# Editing a minibinder against flavodoxin

Flavodoxin is a small bacterial electron-transfer protein. The site considered here consists mostly of loops, with exposed tryptophans, a glycine-rich stretch and a loop rich in hydrogen-bond donors.

Target sequence: MTKSLVIYFSMTNNTKKVAEMIAQELGADTYRIQAKQPYTSEDLNWHNNNSRANREQEDNNSRPEFAGQLPDLTKYDRILIGHPTWWGIPPRIINTVIEKLDLGEKEVATFSTSGGSTYDQAQKVMNELIGSDVKPGRVLSSKKDVENWLRDIDFK

The starting binder has 86 residues, forming four helices and a short tail: SLEEAIRVIEKALEVAEKDGDEEAVSVMKTVLRMARKNPDFLRELAAVFNEWLEANGLKPETIEEQGKAFLKFFFTVGGRHFAPQD

The two are predicted to dock like this:
Amino acid sequence: MTKSLVIYFSMTNNTKKVAEMIAQELGADTYRIQAKQPYTSEDLNWHNNNSRANREQEDNNSRPEFAGQLPDLTKYDRILIGHPTWWGIPPRIINTVIEKLDLGEKEVATFSTSGGSTYDQAQKVMNELIGSDVKPGRVLSSKKDVENWLRDIDFK
Amino acid sequence: SLEEAIRVIEKALEVAEKDGDEEAVSVMKTVLRMARKNPDFLRELAAVFNEWLEANGLKPETIEEQGKAFLKFFFTVGGRHFAPQD
Repeated sequence: MTKSLVIYFSMTNNTKKVAEMIAQELGADTYRIQAKQPYTSEDLNWHNNNSRANREQEDNNSRPEFAGQLPDLTKYDRILIGHPTWWGIPPRIINTVIEKLDLGEKEVATFSTSGGSTYDQAQKVMNELIGSDVKPGRVLSSKKDVENWLRDIDFK
Repeated sequence: SLEEAIRVIEKALEVAEKDGDEEAVSVMKTVLRMARKNPDFLRELAAVFNEWLEANGLKPETIEEQGKAFLKFFFTVGGRHFAPQD
């Protein structure tokens, strides 16, 4: 029996809702990434050139810290990683988490929520962080999107 | 071309500066820096802007008109499309 874990970062629960849809479809566990320093509304204020989110996304080497300990992955065969889209790519906290995960030989898929961006840029980031074996990622919003994506990547 | 797309964003910044719109100046500076560092971001940005122009029946002919259109695009559609949210 394939065991799956959905790891995700979400500020306003849009990504959380999609992660929960995926978990329901797969019978998967979930793990929500918490930033060690929580993001505030002003941190996300893209109208401010110097907001934290803008500064982090402009810096390829930015690695915001997460709170707590990452889950033990040994009992899972599949890892799914979900995130919102900030300036076309994942928030840098996703880089921090992926670099500390022991993904080994597990099947890995990634997904996002977005106000309109495609997954193309995020896919390049994920391929660089994880490797070319990562499943084709997708921007998701509805249960139908989730169902179609999981079938397309042979997860269901 | 990507060079032409950069010039449009540069003009949008100039327009915002002339208008004294400090928020628009701040946003255009961010967009320009990201576009210069990341050709894939610039390609998607240009594609979405062109789609928006077509959807609104707009055909800006001068660099000045293109810059003004880009500002309107970004603060009505582009920001929601690309900027941090969720």

All structures and outcomes described here come from computation, not experiment. Each round edits the template, meaning the best binder so far.

1. Ala47 goes to Lys and Phe74 to Val. Ala47 has no steady target contact, while Phe74 rests against the target's Trp46 and Trp87. The variant comes out behind in the prediction and is dropped. Lys47 finds no lasting partner, Val74 reaches only Trp46, and the binder's Ala83 also loses Trp87. Poorer coverage of that ring may be the cost.

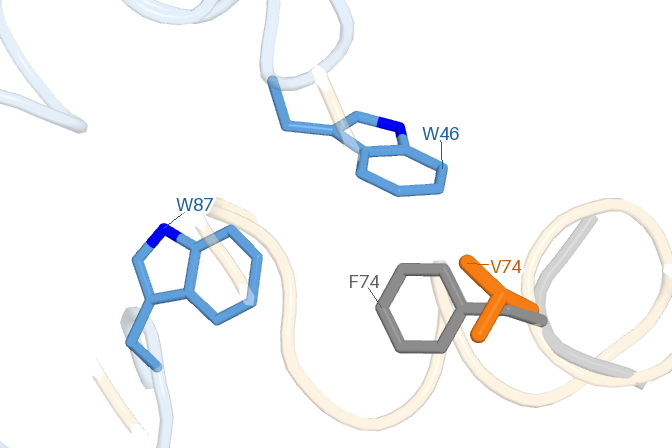
Phe74 to Val, with the old side chain gray, the new one orange, and the target's Trp46 and Trp87 blue. The close-ups each come from a single predicted structure, whose polar contacts are dashed; a bond that most other predictions lack is treated as absent in the text.

2. Met34 goes to Ser and Asp86 to Thr. Met34 lies against the target's Glu58 and Trp87, and Asp86 hydrogen-bonds along the target from Ser10 to Thr15. The modelled interaction gets much weaker, so the template stays. The variant cannot be placed reliably. Serine offers little nonpolar surface and threonine lacks the side-chain carboxylate that suits backbone NH groups, so either edit could be responsible.

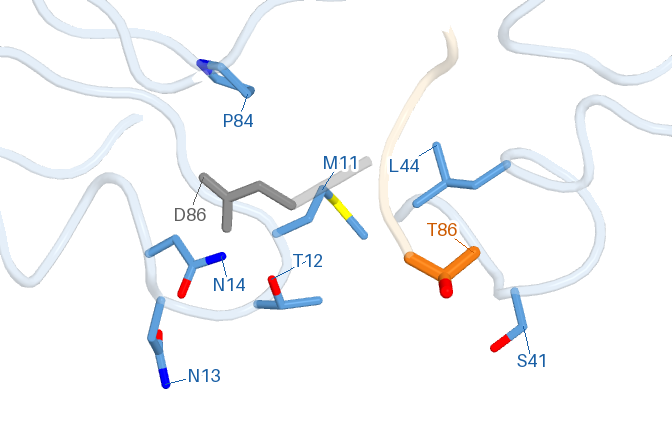
Asp86 to Thr, laid onto the template's pose, near the target's Met11, Thr12, Asn13 and Asn14.

3. Asn38 goes to Gln and Asp40 to Glu. Asn38 hydrogen-bonds to the target's Gln121, which Asp40 also touches while forming a salt bridge with the target's Lys124. The prediction puts this pair behind, and neither is kept. Glu40 preserves its contacts, but Gln38 loses the hydrogen bond. One or both longer side chains may fit this polar patch less well.

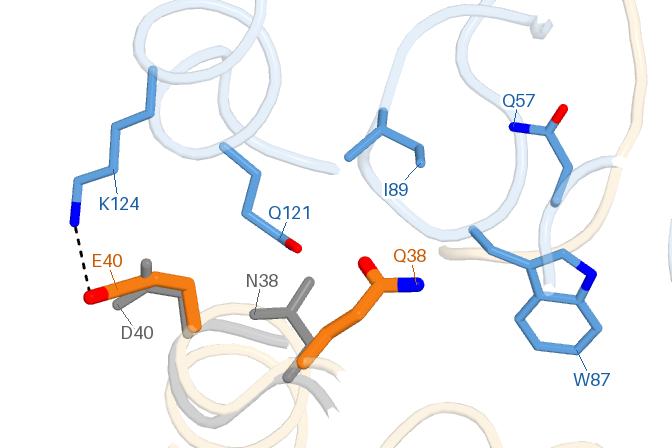
Asp40 to Glu and Asn38 to Gln, with the target's Gln57, Trp87, Ile89, Gln121 and Lys124.

4. Asn38 goes to Gln again, now with Arg80 to Met. Asn38 bonds to the target's Gln121, and Arg80 grazes the target's Gly115. The prediction is about level, and the template stands. Gln38 only brushes the target's Asn60 and Arg92, while Met80 stays marginal. The Gln121 bond thus seems dispensable, which points to Glu40 as the cost in round 3, unless Met80 compensates here.

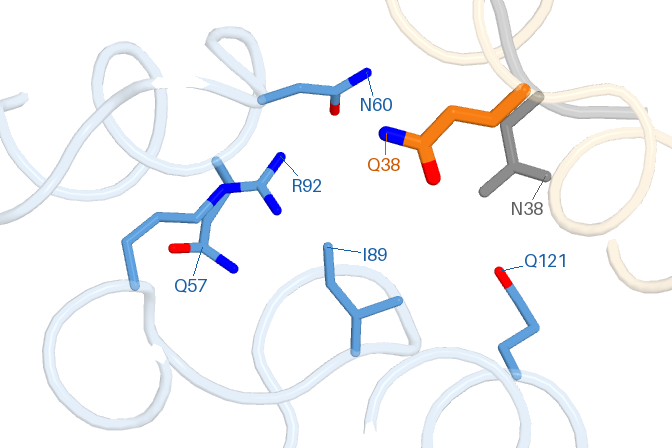
Asn38 to Gln, with the target's Gln57, Asn60, Ile89, Arg92 and Gln121.

5. Met34 goes to Leu and His81 to Ile. Met34 touches the target's Glu58 and Trp87, while His81 lies on the target's Gly116 and Ser117 and hydrogen-bonds to both. The variant comes out ahead in the prediction and becomes the template. Both new residues keep the same packing partners, though Ile81 gives up the hydrogen bonds. Nearby, the binder's Glu44 and Arg80 gain bonds to the target's Thr118 and Gly115, respectively. The aliphatic side chains may seat the binder better, but neither can be credited alone.

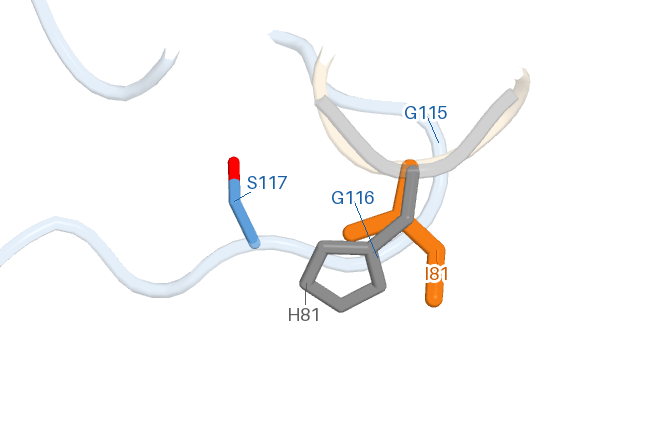
His81 to Ile, beside the target's Gly115, Gly116 and Ser117.

6. Val27 goes to Ala and Leu34 back to Met. Val27 contacts the target's Trp46 and His47, and Leu34 its Glu58 and Trp87. The modelled interaction weakens, and the edits are discarded. Ala27 no longer reaches His47, while Met34 adds the target's Asn54 and Gln57. Alanine may leave a gap, or methionine may fit less snugly despite its wider reach.

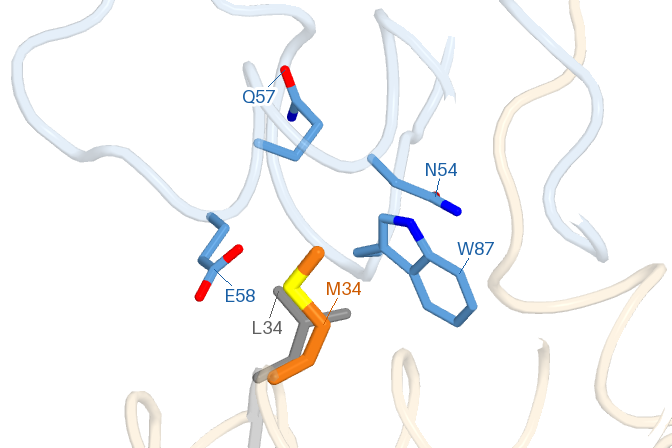
Leu34 to Met, among the target's Asn54, Gln57, Glu58 and Trp87.

7. Glu23 goes to Asp and Phe74 to Trp. Glu23 hydrogen-bonds to the target's His47, and Phe74 meets the target's Trp46 and Trp87. This variant falls behind in the prediction and is set aside. Both positions keep their partners, so their contacts do not explain the result.

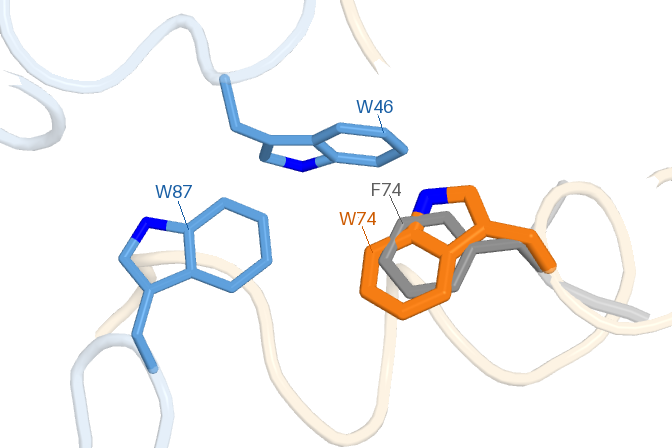
Phe74 to Trp, with the target's Trp46 and Trp87.

8. Ile81 goes to Met and Gln85 to Thr. Ile81 covers the target's Gly116 and Ser117, while Gln85 skims its Met11, Leu44 and Trp86. The modelled interaction is essentially unchanged, and the template is retained. Met81 trades packing against Ser117 for backbone hydrogen bonding, the binder's Arg80 loses its bond to the target's Gly115, and Thr85 remains peripheral. Gains and losses may cancel.

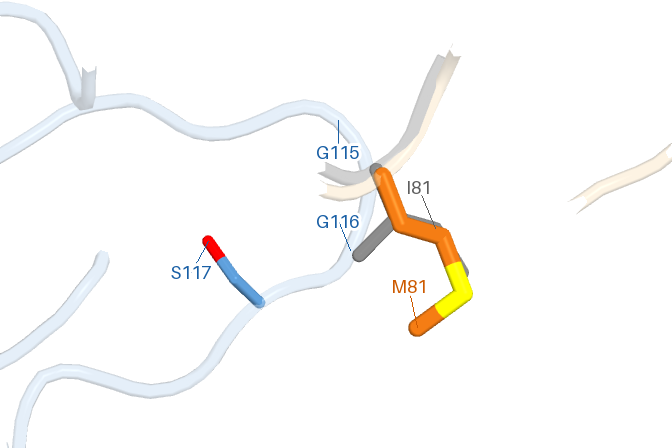
Ile81 to Met, beside the target's Gly115, Gly116 and Ser117.

9. Ala5 goes to Ser and Arg80 to Glu. Ala5, in helix 1, has no stable target contact, and Arg80 bonds to the backbone of the target's Gly115. The modelled interaction gets stronger, and both edits carry forward. Ser5 stays off the interface and Glu80 loses the bond, but the binder's Asp86 gains hydrogen bonds to the target's Met11 and Thr15. The benefit may be indirect, through a better seated tail.

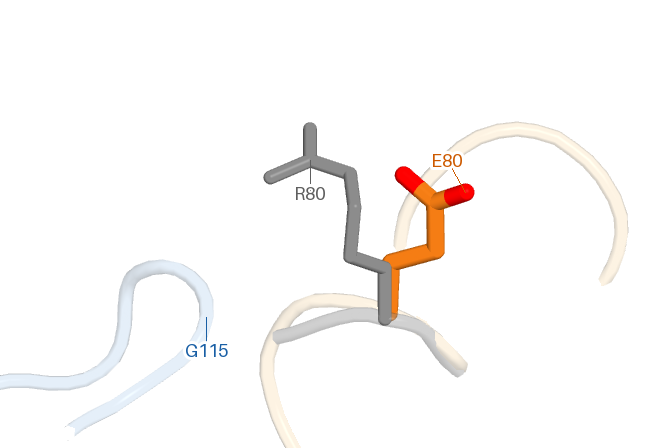
Arg80 to Glu, near the target's Gly115.

10. Lys59 goes to Ser and Phe74 to Met. Lys59 sits in a loop with no lasting target contact, while Phe74 touches the target's Trp46 and Trp87. The prediction puts the variant ahead, making it the template. Ser59 gains no partner, and Met74 touches Trp87 alone. A flexible chain may fit that ring better than short valine or bulky aromatics, though the loop edit could also contribute.

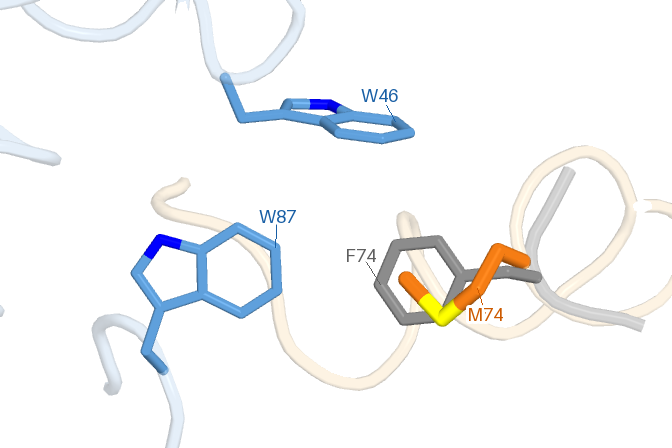
Phe74 to Met, with the target's Trp46 and Trp87.

11. Phe41 goes to Asn and Phe82 to His. Both rings press against the target's Trp87, and Phe82 also touches the target's Ser117. The variant comes out far behind in the prediction and is dropped. No dependable arrangement of the complex emerges. The polar replacements probably disrupt the nonpolar enclosure around Trp87.

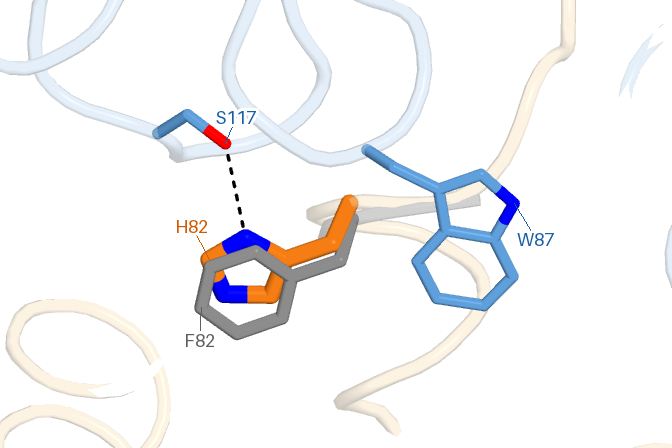
Phe82 to His, with the target's Trp87 and Ser117.

12. Ser26 goes to Ala and Lys37 to Arg. Both hydrogen-bond to the target's backbone, Ser26 at His47 and Asn49, and Lys37 at Glu58. The modelled interaction gets weaker, leaving the template in place. Arg37 keeps its bond, whereas Ala26 merely touches Asn49. The missing hydroxyl is the likelier cause.

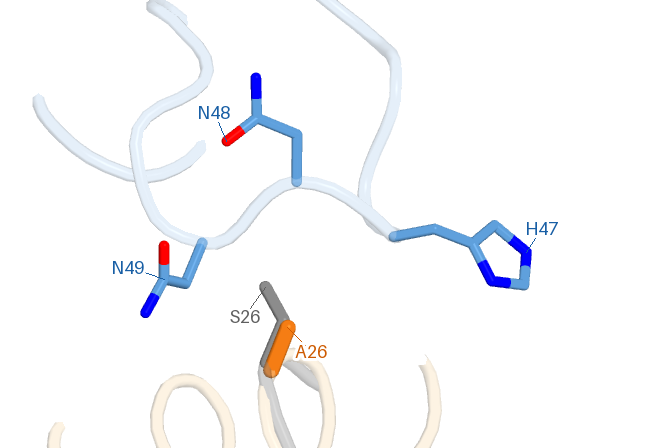
Ser26 to Ala, beside the target's His47, Asn48 and Asn49.

13. In the tail, Ala83 goes to Leu and Gln85 to Ile. Ala83 nestles against the target's Trp46 and Trp87, and the backbone of Gln85 bonds to the target's Trp86. The prediction places this pair far behind, and it is not kept. Ile85 retains the bond, but Leu83 and the binder's Met74 both lose Trp87. Leucine may be too large here, pushing its surroundings apart.

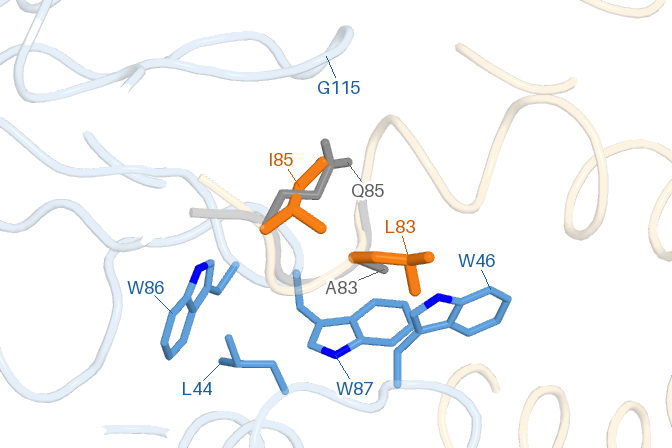
Gln85 to Ile and Ala83 to Leu, with the target's Leu44, Trp46, Trp86, Trp87 and Gly115.

14. Leu34 and Asn38 both go to Ile. Leu34 meets the target's Glu58 and Trp87, and Asn38 bonds to the target's Gln121. The modelled interaction weakens sharply, so the template holds. Ile34 keeps its partners, but Ile38 has no steady contact, and the binder's Phe41 loses its backbone bond to Gln121. Branching next to the backbone may distort helix 2 or the following loop.

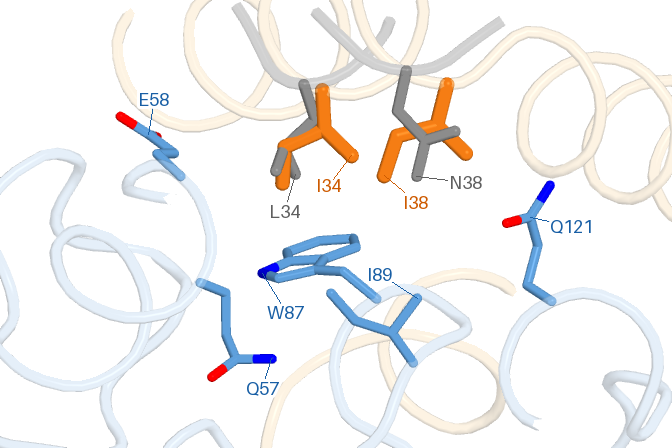
Leu34 to Ile and Asn38 to Ile, with the target's Gln57, Glu58, Trp87, Ile89 and Gln121.

15. Glu23 goes to Tyr and Phe82 to Trp. Glu23 bonds to the target's His47, and Phe82 lies against the target's Trp87 and Ser117. The variant lands far behind in the prediction and is discarded. Tyr23 touches His47 without the hydrogen bond, and Trp82 keeps Trp87 but loses Ser117. The lost bond or a poor fit of the larger ring could each contribute.

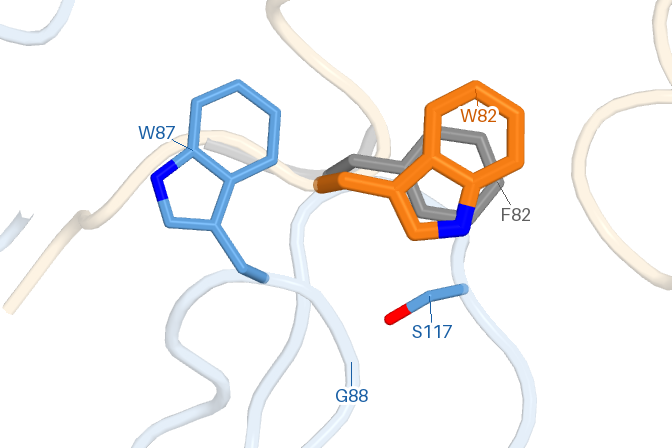
Phe82 to Trp, with the target's Trp87, Gly88 and Ser117.

16. Leu34 goes to Phe and Phe82 to Leu, exchanging side chains that both touch the target's Trp87. The modelled interaction becomes much weaker, and the exchange is dropped. Both still reach Trp87, and Phe34 adds the target's Gln57, but Leu82 and the binder's Ile81 no longer pack against the target's Ser117. Shape at each position seems to matter beyond hydrophobicity.

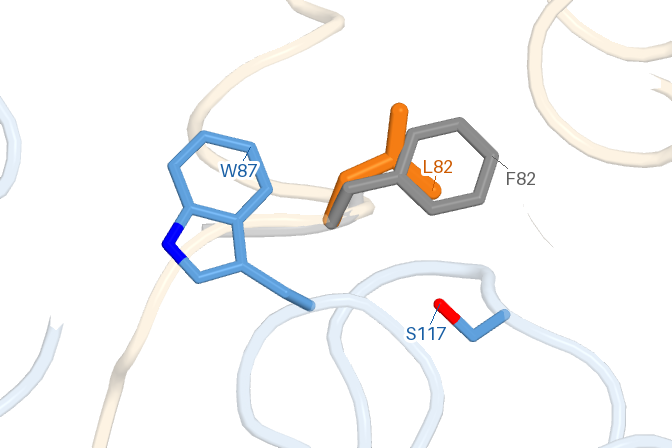
Phe82 to Leu, with the target's Trp87 and Ser117.

The best design is the template from round 10, which comes out far ahead of the start in the prediction. It carries Ala5 to Ser, Met34 to Leu, Lys59 to Ser, Phe74 to Met, Arg80 to Glu and His81 to Ile.

Final sequence: SLEESIRVIEKALEVAEKDGDEEAVSVMKTVLRLARKNPDFLRELAAVFNEWLEANGLSPETIEEQGKAFLKFMFTVGGEIFAPQD

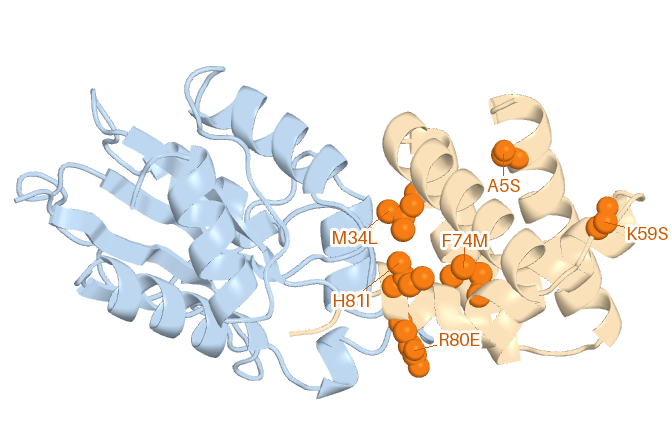
The final complex, with the target pale blue, the binder pale orange and the side chains that differ from the start as orange spheres.

The predictions favor a fitted, largely nonpolar enclosure for the target's Trp87, built from the binder's Thr30, Val31, Leu34, Phe41, Met74, Phe82, Ala83 and Pro84. Within it they prefer leucine at 34, phenylalanine at 41 and 82, a flexible chain at 74 and a small one at 83. On either side, the binder's aliphatic Val27 covers the target's Trp46 and His47, and its Ile81 covers the target's Gly116 and Ser117.

They also favor polar anchors on the binder: the Asp86 carboxylate for the target's Ser10 to Thr15 stretch, the Ser26 hydroxyl and Glu23 around the target's His47, and Asp40 opposite the target's Lys124. Because edits came in pairs, each single-position preference is an inference. With that caution, the predictions argue against removing these anchors, making the enclosure more polar, enlarging Ala83, resizing Phe82 or placing isoleucine at both 34 and 38.